The binder covered a patch of the target where helix meets loop: a largely greasy strip of leucine, isoleucine, methionine and proline side chains, bordered by glutamates and a lysine, with a small-residue loop along one edge. The target was a DUF2249 domain-containing protein from unclassified Sulfurospirillum, and the binder was a nanobody, a single antibody domain that reaches its partner mainly through three loops, CDR1, CDR2 and CDR3. No laboratory measurement stood behind this account; the structures and the effects on binding were all computed predictions.

Target sequence: MSELKQEIKVEGATVAFYTYKENDFEVIEFDSSSCVPPEPMINAMLGLELLKHSQMKLVMINHRSPVGLYPKIAEHFQTKESVLADGRVKVEVFYKEGVSDKADLSDKSCNG
Starting binder sequence: QVQLQESGGGLVQPGGSLRLSCAASGRTFNINIMSWFRQAPGKEREFVAVALKVRGLTFYADSVQGRFTVSRDDAKNTVYLQMNSLKPEDTAVYYCAIAIQTGPLTYEYYWGQGTQVTVSS

Predicted starting complex, target first:
């Protein structure tokens, strides 16, 4: 049996992260469906730092729609939300069409 | 086993400032996540700010970005919320919450009792 997903270490994350290829995308995936606030948002923001180009996407599996995340990332990212058969939410996060500047992701690590 | 003591709430005029504190005591090893939430009357509790032990990272709700500053003093197991440029819509009970890491990806959460912040002219 071949393994499609590779676990990667993400400093500060509260869940495991995985990388794999799906069609033309390099995917970074995590499952925060058992997390409590603010963990899903923490993990999502850390995961977004890993998106280096337009052929990467972040996949978040969550217990419910992460409504607090969307306005925070809307400047540079578009999202696609769907409901899985078990009732969990899947969110795919991509760079917006025509967005070529991906440097803003580094700014979230320095405030405090 | 863990107790949280919040302080610093009160009544303030719009444009004013307040500083909230939340001190943790008891079995307080490895406090990885220190955060603030708030709940306005008739509304669901919402995230405000978080301070991570990891690299001193902080994140804020969009509604408070640039006006609020979260910080932590790990020697005192205390998290602070400096609230500037307060608006009537910031009126809420503010809760602190902390997470103590008990395993590689396992956390135990504790919540304070809340402190009232009222912004009114």
């Amino acid at each position: 049996m071949s393994e499609l997903k590779q676990e990667i270490k993400v400093e500060g994350a509260t869940v495991a992260f995985y990388t794999y290829k799906e069609n033309d995308f390099e995917v970074i995936e995590f499952d925060s469906s058992s997390c409590v606030p603010p963990e899903p948002m923490i993990n999502a923001m850390l995961g977004l730092e890993l998106l280096k180009h337009s052929q990467m996407k972040l996949v978040m599996i969550n217990h419910r729609s992460p409504v607090g995340l969307y306005p925070k990332i809307a400047e540079h990212f578009q999202t696609k939300e769907s409901v899985l058969a078990d009732g969990r939410v899947k969110v795919e996060v991509f760079y917006k069409e025509g967005v070529s500047d991906k440097a803003d992701l580094s700014d979230k690590s320095c405030n405090g | 086993q863990v107790q949280l003591q919040e302080s610093g709430g009160g009544l303030v005029q719009p444009g004013g400032s307040l500083r909230l504190s939340c001190a943790a005591s008891g079995r307080t090893f490895n406090i990885n996540i220190m955060s603030w939430f708030r709940q306005a009357p008739g509304k669901e509790r919402e995230f405000v700010a978080v301070a991570l032990k990891v690299r001193g990272l902080t994140f804020y709700a969009d509604s408070v970005q640039g006006r609020f500053t979260v910080s932590r003093d790990d020697a005192k197991n205390t998290v602070y919320l400096q609230m500037n440029s307060l608006k009537p819509e910031d009126t809420a009970v503010y809760y602190c919450a902390i997470a103590i890491q008990t395993g590689p990806l396992t956390y135990e959460y504790y919540w304070g009792q809340g402190t009232q912040v009222t912004v009114s002219s």

Residues were numbered sequentially along each chain as shown, not by an antibody numbering scheme. In the starting model, the greasy center was held by binder residues Ile33 in CDR1, Leu52 in CDR2 and Phe59 in CDR2, all packed against the target's Ile42, with Phe59 also touching Met41 and Met45. Framework residues Phe37 and Phe47 and CDR2 residue Val50 covered the target's Pro37, Pro38 and Met41. Toward the edge, Val54 lay on the target's Glu11. From CDR3, Leu105 covered Val15 and Ala16, Tyr107 rested on Thr14, and Tyr109 both packed against Glu39 and hydrogen-bonded to it. The backbone of the binder's Tyr60 hydrogen-bonded to the target's Lys72.

The first step was the substitution L52G, in CDR2 of the binder. In the event of L52G, affinity for the target would probably decrease, and by a large margin. Leu52 had packed on the target's Ile42; with glycine, the model could no longer place the binder with confidence, so no new contacts could be read. Glycine has no side chain to fill the space, which probably left the greasy center short of cover. The starting design was kept.

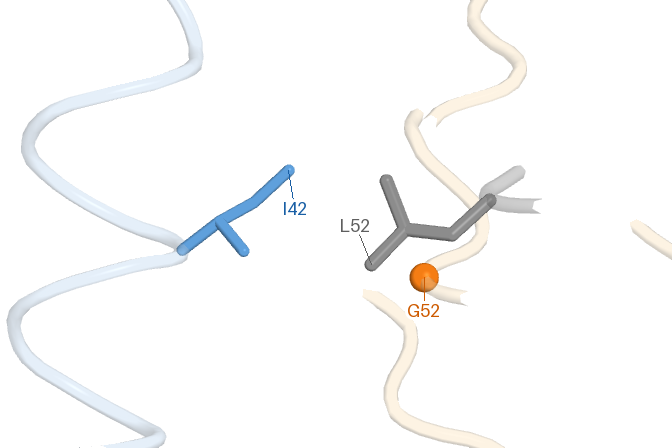
L52G, with the old residue in gray, the new one in orange and the target's Ile42 in blue. In every panel, a dashed line is a polar contact in that particular model; the text counts only contacts that most of the models share.

The next step was the substitution Y109N, in CDR3. Taken on its own, Y109N appeared to disfavor binding, with a large predicted loss. Tyr109 had packed on the target's Glu39 and hydrogen-bonded to it, and the asparagine variant gave no reliable placement from which to judge a replacement contact. Asparagine is polar but has no aromatic ring, so the loss of broad packing is a likely reason. The starting design was kept.

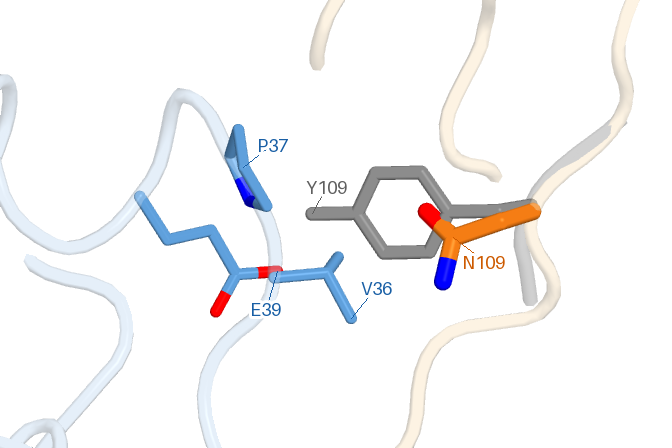
Y109N laid onto the earlier design's pose, near the target's Val36, Pro37 and Glu39.

The following step was the substitution Y109Q, at the same CDR3 position. Y109Q was worth a look for what it did to predicted binding, which was to impair it severely. Again the model lost its grip on how the two proteins fit together, and the packing and hydrogen bond of Tyr109 at the target's Glu39 had no visible successor. Glutamine is longer than asparagine but equally without a ring, which suggests that polarity alone could not stand in for tyrosine. The substitution was dropped.

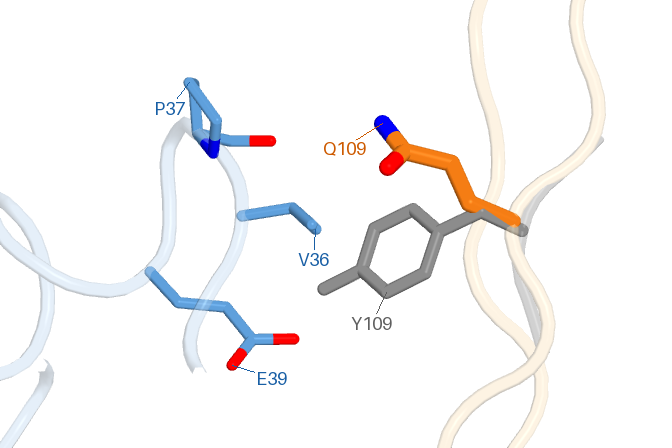
Y109Q laid onto the earlier design's pose, near the target's Val36, Pro37 and Glu39.

Next came the substitution T58P, in CDR2. Honestly, the T58P mutant looked like a large step backward in predicted binding. Thr58 had made only glancing contact with the target's Lys108 and Gly112, too little to account for the size of the drop, yet the proline variant could not be docked with any certainty. Proline's ring restricts the backbone, so the harm may have come from a disturbed loop rather than from lost contacts. The starting design still stood.

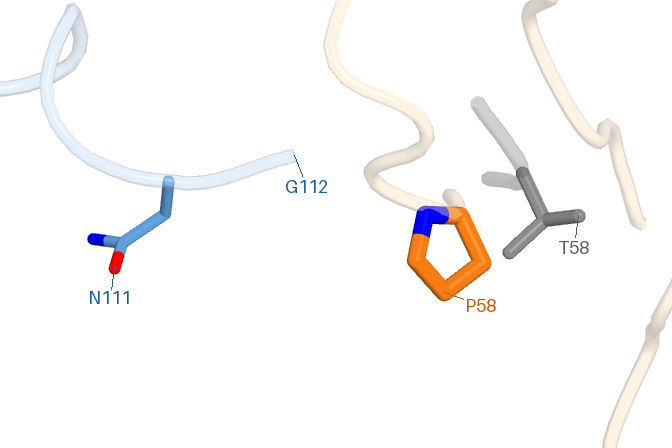
T58P, shown with the target's Asn111 and Gly112.

The next step was the substitution I33F, in CDR1. What I33F produced, where the target was concerned, was tighter predicted binding, a plain gain. Ile33 had packed on the target's Ile42; Phe33 kept that contact and added Pro38. Phe59 gave up its own packing on Ile42 in the new model. A larger, aromatic side chain could cover more of this greasy surface, which probably outweighed that loss. I33F was carried forward, and the design containing it became the best design so far.

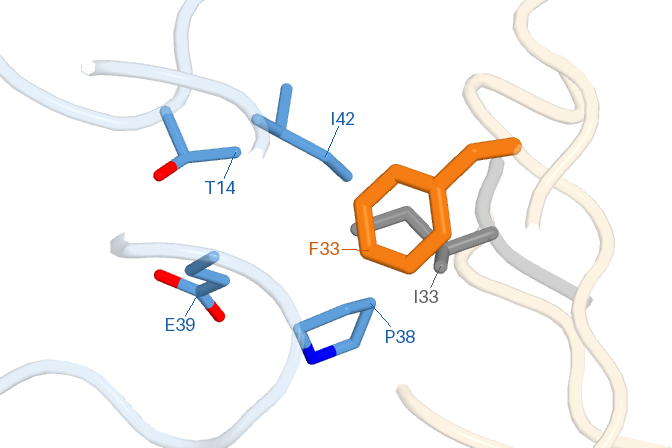
I33F, shown with the target's Thr14, Pro38, Glu39 and Ile42.

In this new reference model, several other contacts read differently from the start. Arg55 formed a salt bridge with the target's Glu49, the side chain of Tyr107 hydrogen-bonded to the backbone of Ala13, Val54 reached Gly12 as well as Glu11, and Leu105 also touched Thr14.

The next step was the substitution R55W, in CDR2. For variant R55W, predicted target affinity versus the best design so far was lower. The salt bridge from Arg55 to the target's Glu49 disappeared, and Trp55 packed on Leu46 and Glu49 instead. Asn32 gained a hydrogen bond to the backbone of Gly12 and Leu52 gained Leu46, while Phe47 lost Met41 and Leu105 lost Thr14. The added packing evidently did not compensate; losing a positive charge opposite a glutamate is a plausible cause. Arg55 was retained.

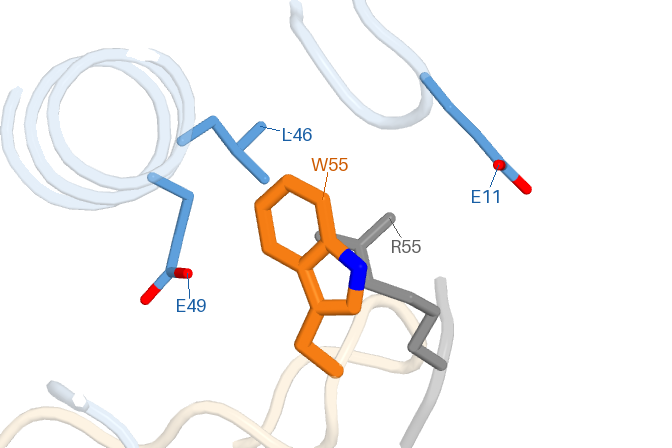
R55W, shown with the target's Glu11, Leu46 and Glu49.

Then came the substitution N32Q, in CDR1. In the event of N32Q, affinity for the target would probably stay put. Asn32 had only brushed the target's Gly12 and Thr14, and Gln32 held no lasting contact at all. Its neighbor Phe33 shifted its packing, gaining Thr14 and losing Pro38. With so little resting on the original side chain, there was probably little to lose. With no predicted gain, the substitution was not carried forward.

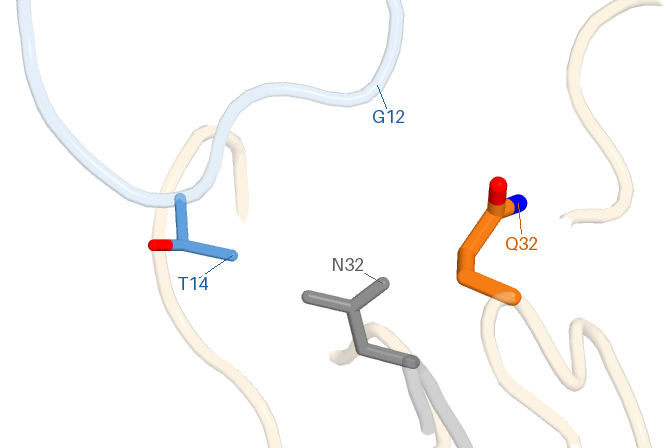
N32Q, shown with the target's Gly12 and Thr14.

The next step was the substitution L57V, in CDR2. Taken on its own, L57V appeared to disfavor binding, a plain predicted loss. Leu57 had lightly touched the target's Leu46 and Glu49; Val57 kept only the faint touch on Glu49. Asn32 gained a hydrogen bond to the backbone of Gly12, but Phe47 let go of Met41. Valine is smaller than leucine and may simply have reached less far, although such slight direct contacts leave the result only partly explained. Leu57 stayed.

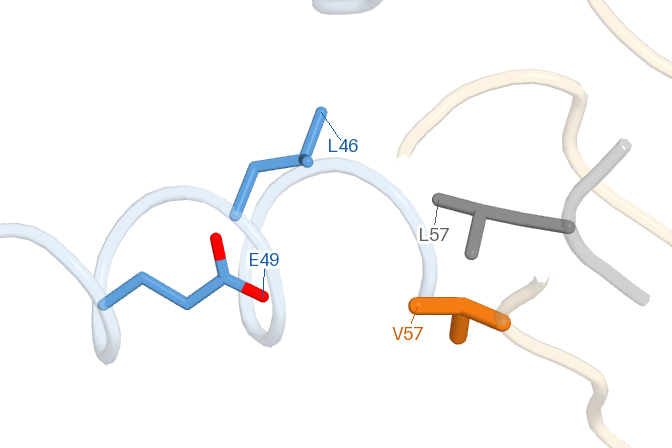
L57V, shown with the target's Leu46 and Glu49.

The following step was the substitution L52K, back in CDR2. L52K was worth a look for its effect on predicted binding, which it impaired by a large margin. Leu52's packing on the target's Ile42 was gone, and the model offered no dependable arrangement in its place. A charged lysine is poorly suited to a greasy contact, which is the likeliest reading. The best design so far was unchanged.

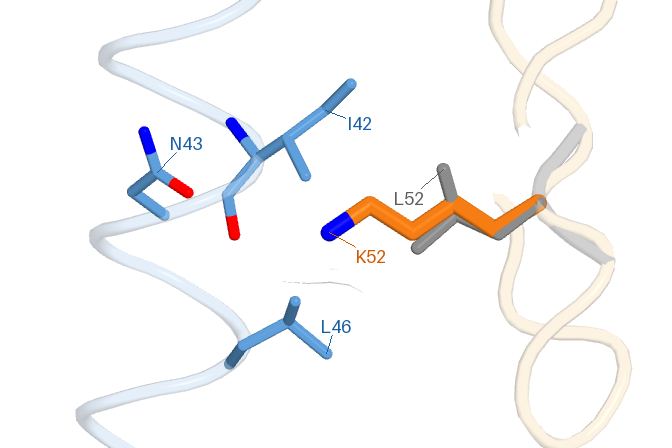
L52K laid onto the earlier design's pose, near the target's Ile42, Asn43 and Leu46.

The next step was the substitution L52I, at the same position. Honestly, the L52I mutant looked like a step backward in predicted binding, though a smaller one than glycine or lysine. Ile52 still packed on the target's Ile42. Asn32 gained a hydrogen bond to the backbone of Gly12 and Val54 gained Leu46, while Phe37 lost Pro38 and Phe47 lost Met41. Isoleucine is as greasy as leucine but differently branched, so shape may have mattered here; the contacts do not settle it. Leu52 was retained.

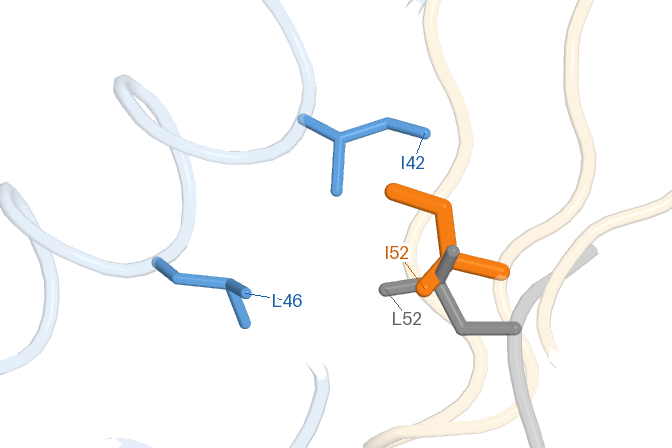
L52I, shown with the target's Ile42 and Leu46.

Then came the substitution Y107R, in CDR3. What Y107R produced, where the target was concerned, was unaltered predicted binding. The hydrogen bond from Tyr107 to the backbone of the target's Ala13 was lost, but Arg107 still packed on Thr14. The retained packing may have been enough to hold the balance, which hints that the hydrogen bond was not essential. Without a predicted gain, Tyr107 remained in the best design so far.

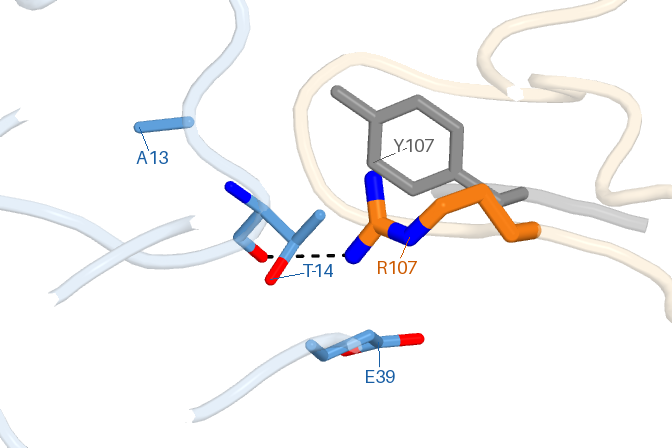
Y107R, shown with the target's Ala13, Thr14 and Glu39.

The next step was the substitution R55E, in CDR2. For variant R55E, predicted target affinity versus the best design so far was lower. The salt bridge to the target's Glu49 vanished, and Glu55 kept no stable contact with the target. Asn32 gained packing on Gly12 and a hydrogen bond to its backbone, and Leu52 gained Leu46, but Phe37 lost Pro37 and Pro38, and Phe47 lost Met41. A negative side chain facing a glutamate would be expected to repel it. Arg55 stayed.

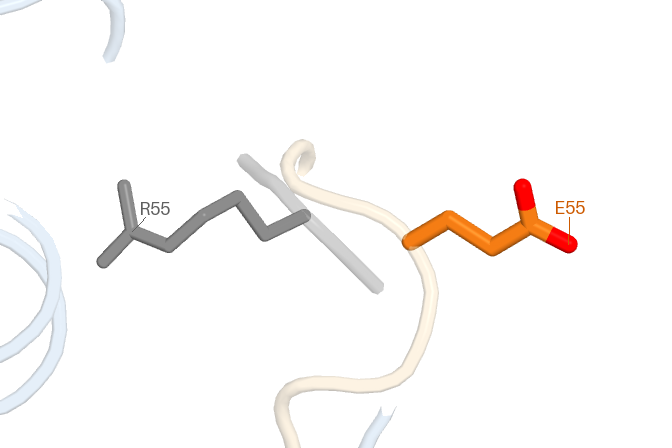
R55E, with the old binder laid onto the new pose and no target residue close enough to be drawn.

The following step was the substitution L105P, in CDR3. In the event of L105P, affinity for the target would probably decrease. Leu105 had packed on the target's Thr14, Val15 and Ala16; Pro105 merely grazed Thr14. Phe59 gained Ile42, while Phe37 lost Pro38. The smaller, more rigid proline probably could not cover the loop as leucine had. Leu105 was retained.

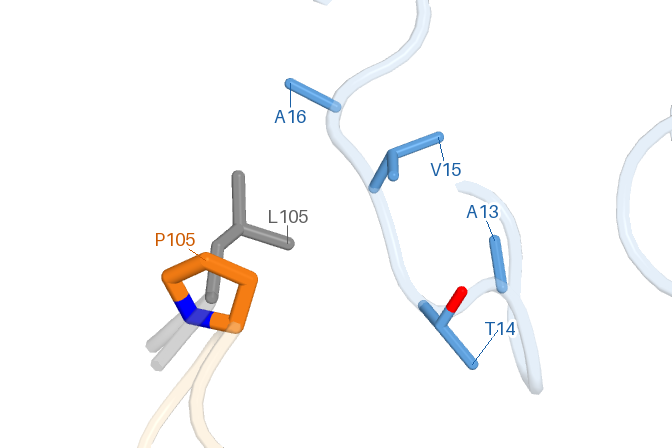
L105P, shown with the target's Ala13, Thr14, Val15 and Ala16.

Next came the substitution Y107W, in CDR3. Taken on its own, Y107W appeared to disfavor binding, a plain predicted loss. Trp107 packed on the target's Ala13 and Thr14 but lacked Tyr107's hydrogen bond to the Ala13 backbone. Elsewhere, Leu105 lost Thr14 and Phe47 lost Met41. Since arginine had also given up that hydrogen bond without a predicted cost, tryptophan's bulk is the likelier problem. Tyr107 stayed for the time being.

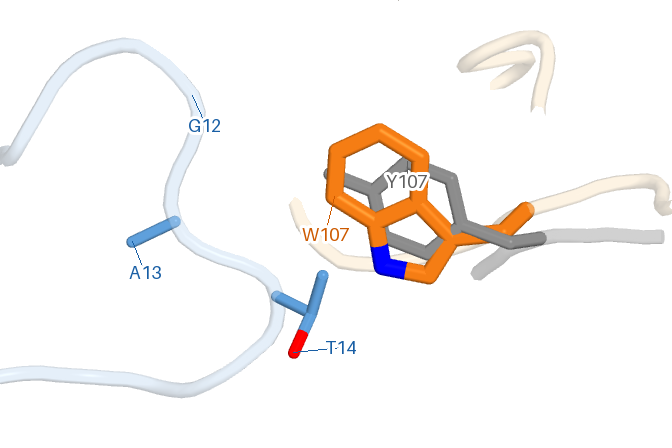
Y107W, shown with the target's Gly12, Ala13 and Thr14.

The next step was the substitution V54N, in CDR2. V54N was worth a look for its effect on predicted binding, which it impaired plainly. Val54 had packed on the target's Glu11 and Gly12; Asn54 made only slight contact with Glu11. Asn32 gained packing on Gly12 and a hydrogen bond to its backbone, and Leu52 gained Leu46, but Phe37 lost Pro37 and Phe47 lost Met41. Exchanging a greasy side chain for a polar one probably weakened the packing here. Val54 was retained.

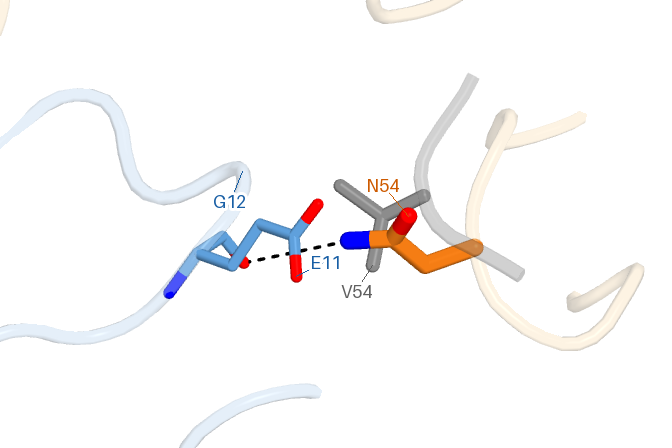
V54N, shown with the target's Glu11 and Gly12.

The next step was the substitution Y107F, in CDR3. Honestly, the Y107F mutant looked like an improvement in predicted binding, a plain one. Phe107 kept the packing on the target's Thr14 but gave up the hydrogen bond to the Ala13 backbone, and Leu52 gained packing on Leu46. Phenylalanine keeps the ring without the polar hydroxyl, so it may have paid less to leave water. Y107F was carried forward alongside I33F.

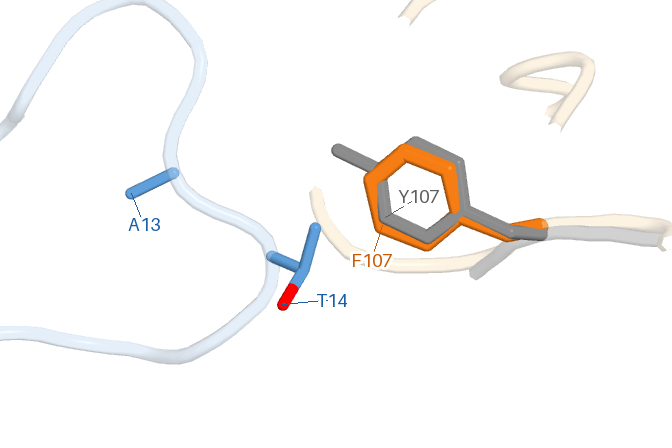
Y107F, shown with the target's Ala13 and Thr14.

The best design overall was therefore the starting nanobody with I33F and Y107F, and its predicted binding was far better than the start's. The model of its interface carried only moderate confidence.

Final binder sequence: QVQLQESGGGLVQPGGSLRLSCAASGRTFNINFMSWFRQAPGKEREFVAVALKVRGLTFYADSVQGRFTVSRDDAKNTVYLQMNSLKPEDTAVYYCAIAIQTGPLTFEYYWGQGTQVTVSS

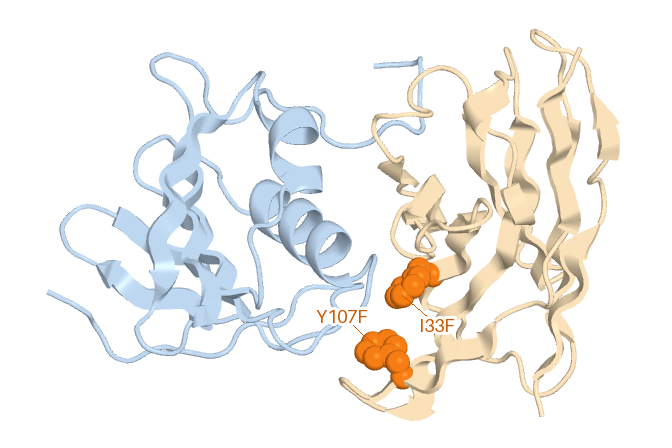
The whole final complex, with the target in pale blue, the binder in pale orange and the side chains that differ from the start as orange spheres.

What this target wants from a binder, as far as the predictions go, is a greasy center with a few well-placed polar contacts around it. At position 33 they favored phenylalanine over isoleucine, set against the target's Pro38 and Ile42. At position 52 they favored leucine: glycine, lysine and even isoleucine all fared worse. Val54 and Leu105 each did better than the one replacement tried, which supports greasy side chains against the target's Glu11 to Ala16 loop. Leu57 also beat valine, for reasons less clear.

Two CDR3 positions called for aromatic rings of different kinds. Position 109 favored tyrosine, which could both pack on and hydrogen-bond to the target's Glu39; asparagine and glutamine were poor substitutes. Position 107 favored phenylalanine, tolerated arginine about as well as tyrosine, and did worse with tryptophan, so a hydrogen bond there seemed dispensable and excess bulk unwelcome. At position 55, arginine suited the target's Glu49 better than tryptophan or glutamate did.

The predictions advise against a charge or a missing side chain at position 52, a negative charge at 55, and proline at 58 or 105. Position 32 looked more forgiving, at least toward glutamine. Phe37, Phe47, Val50 and Phe59 also lined the modelled interface, but they were never varied, so their importance remains an inference from contacts alone.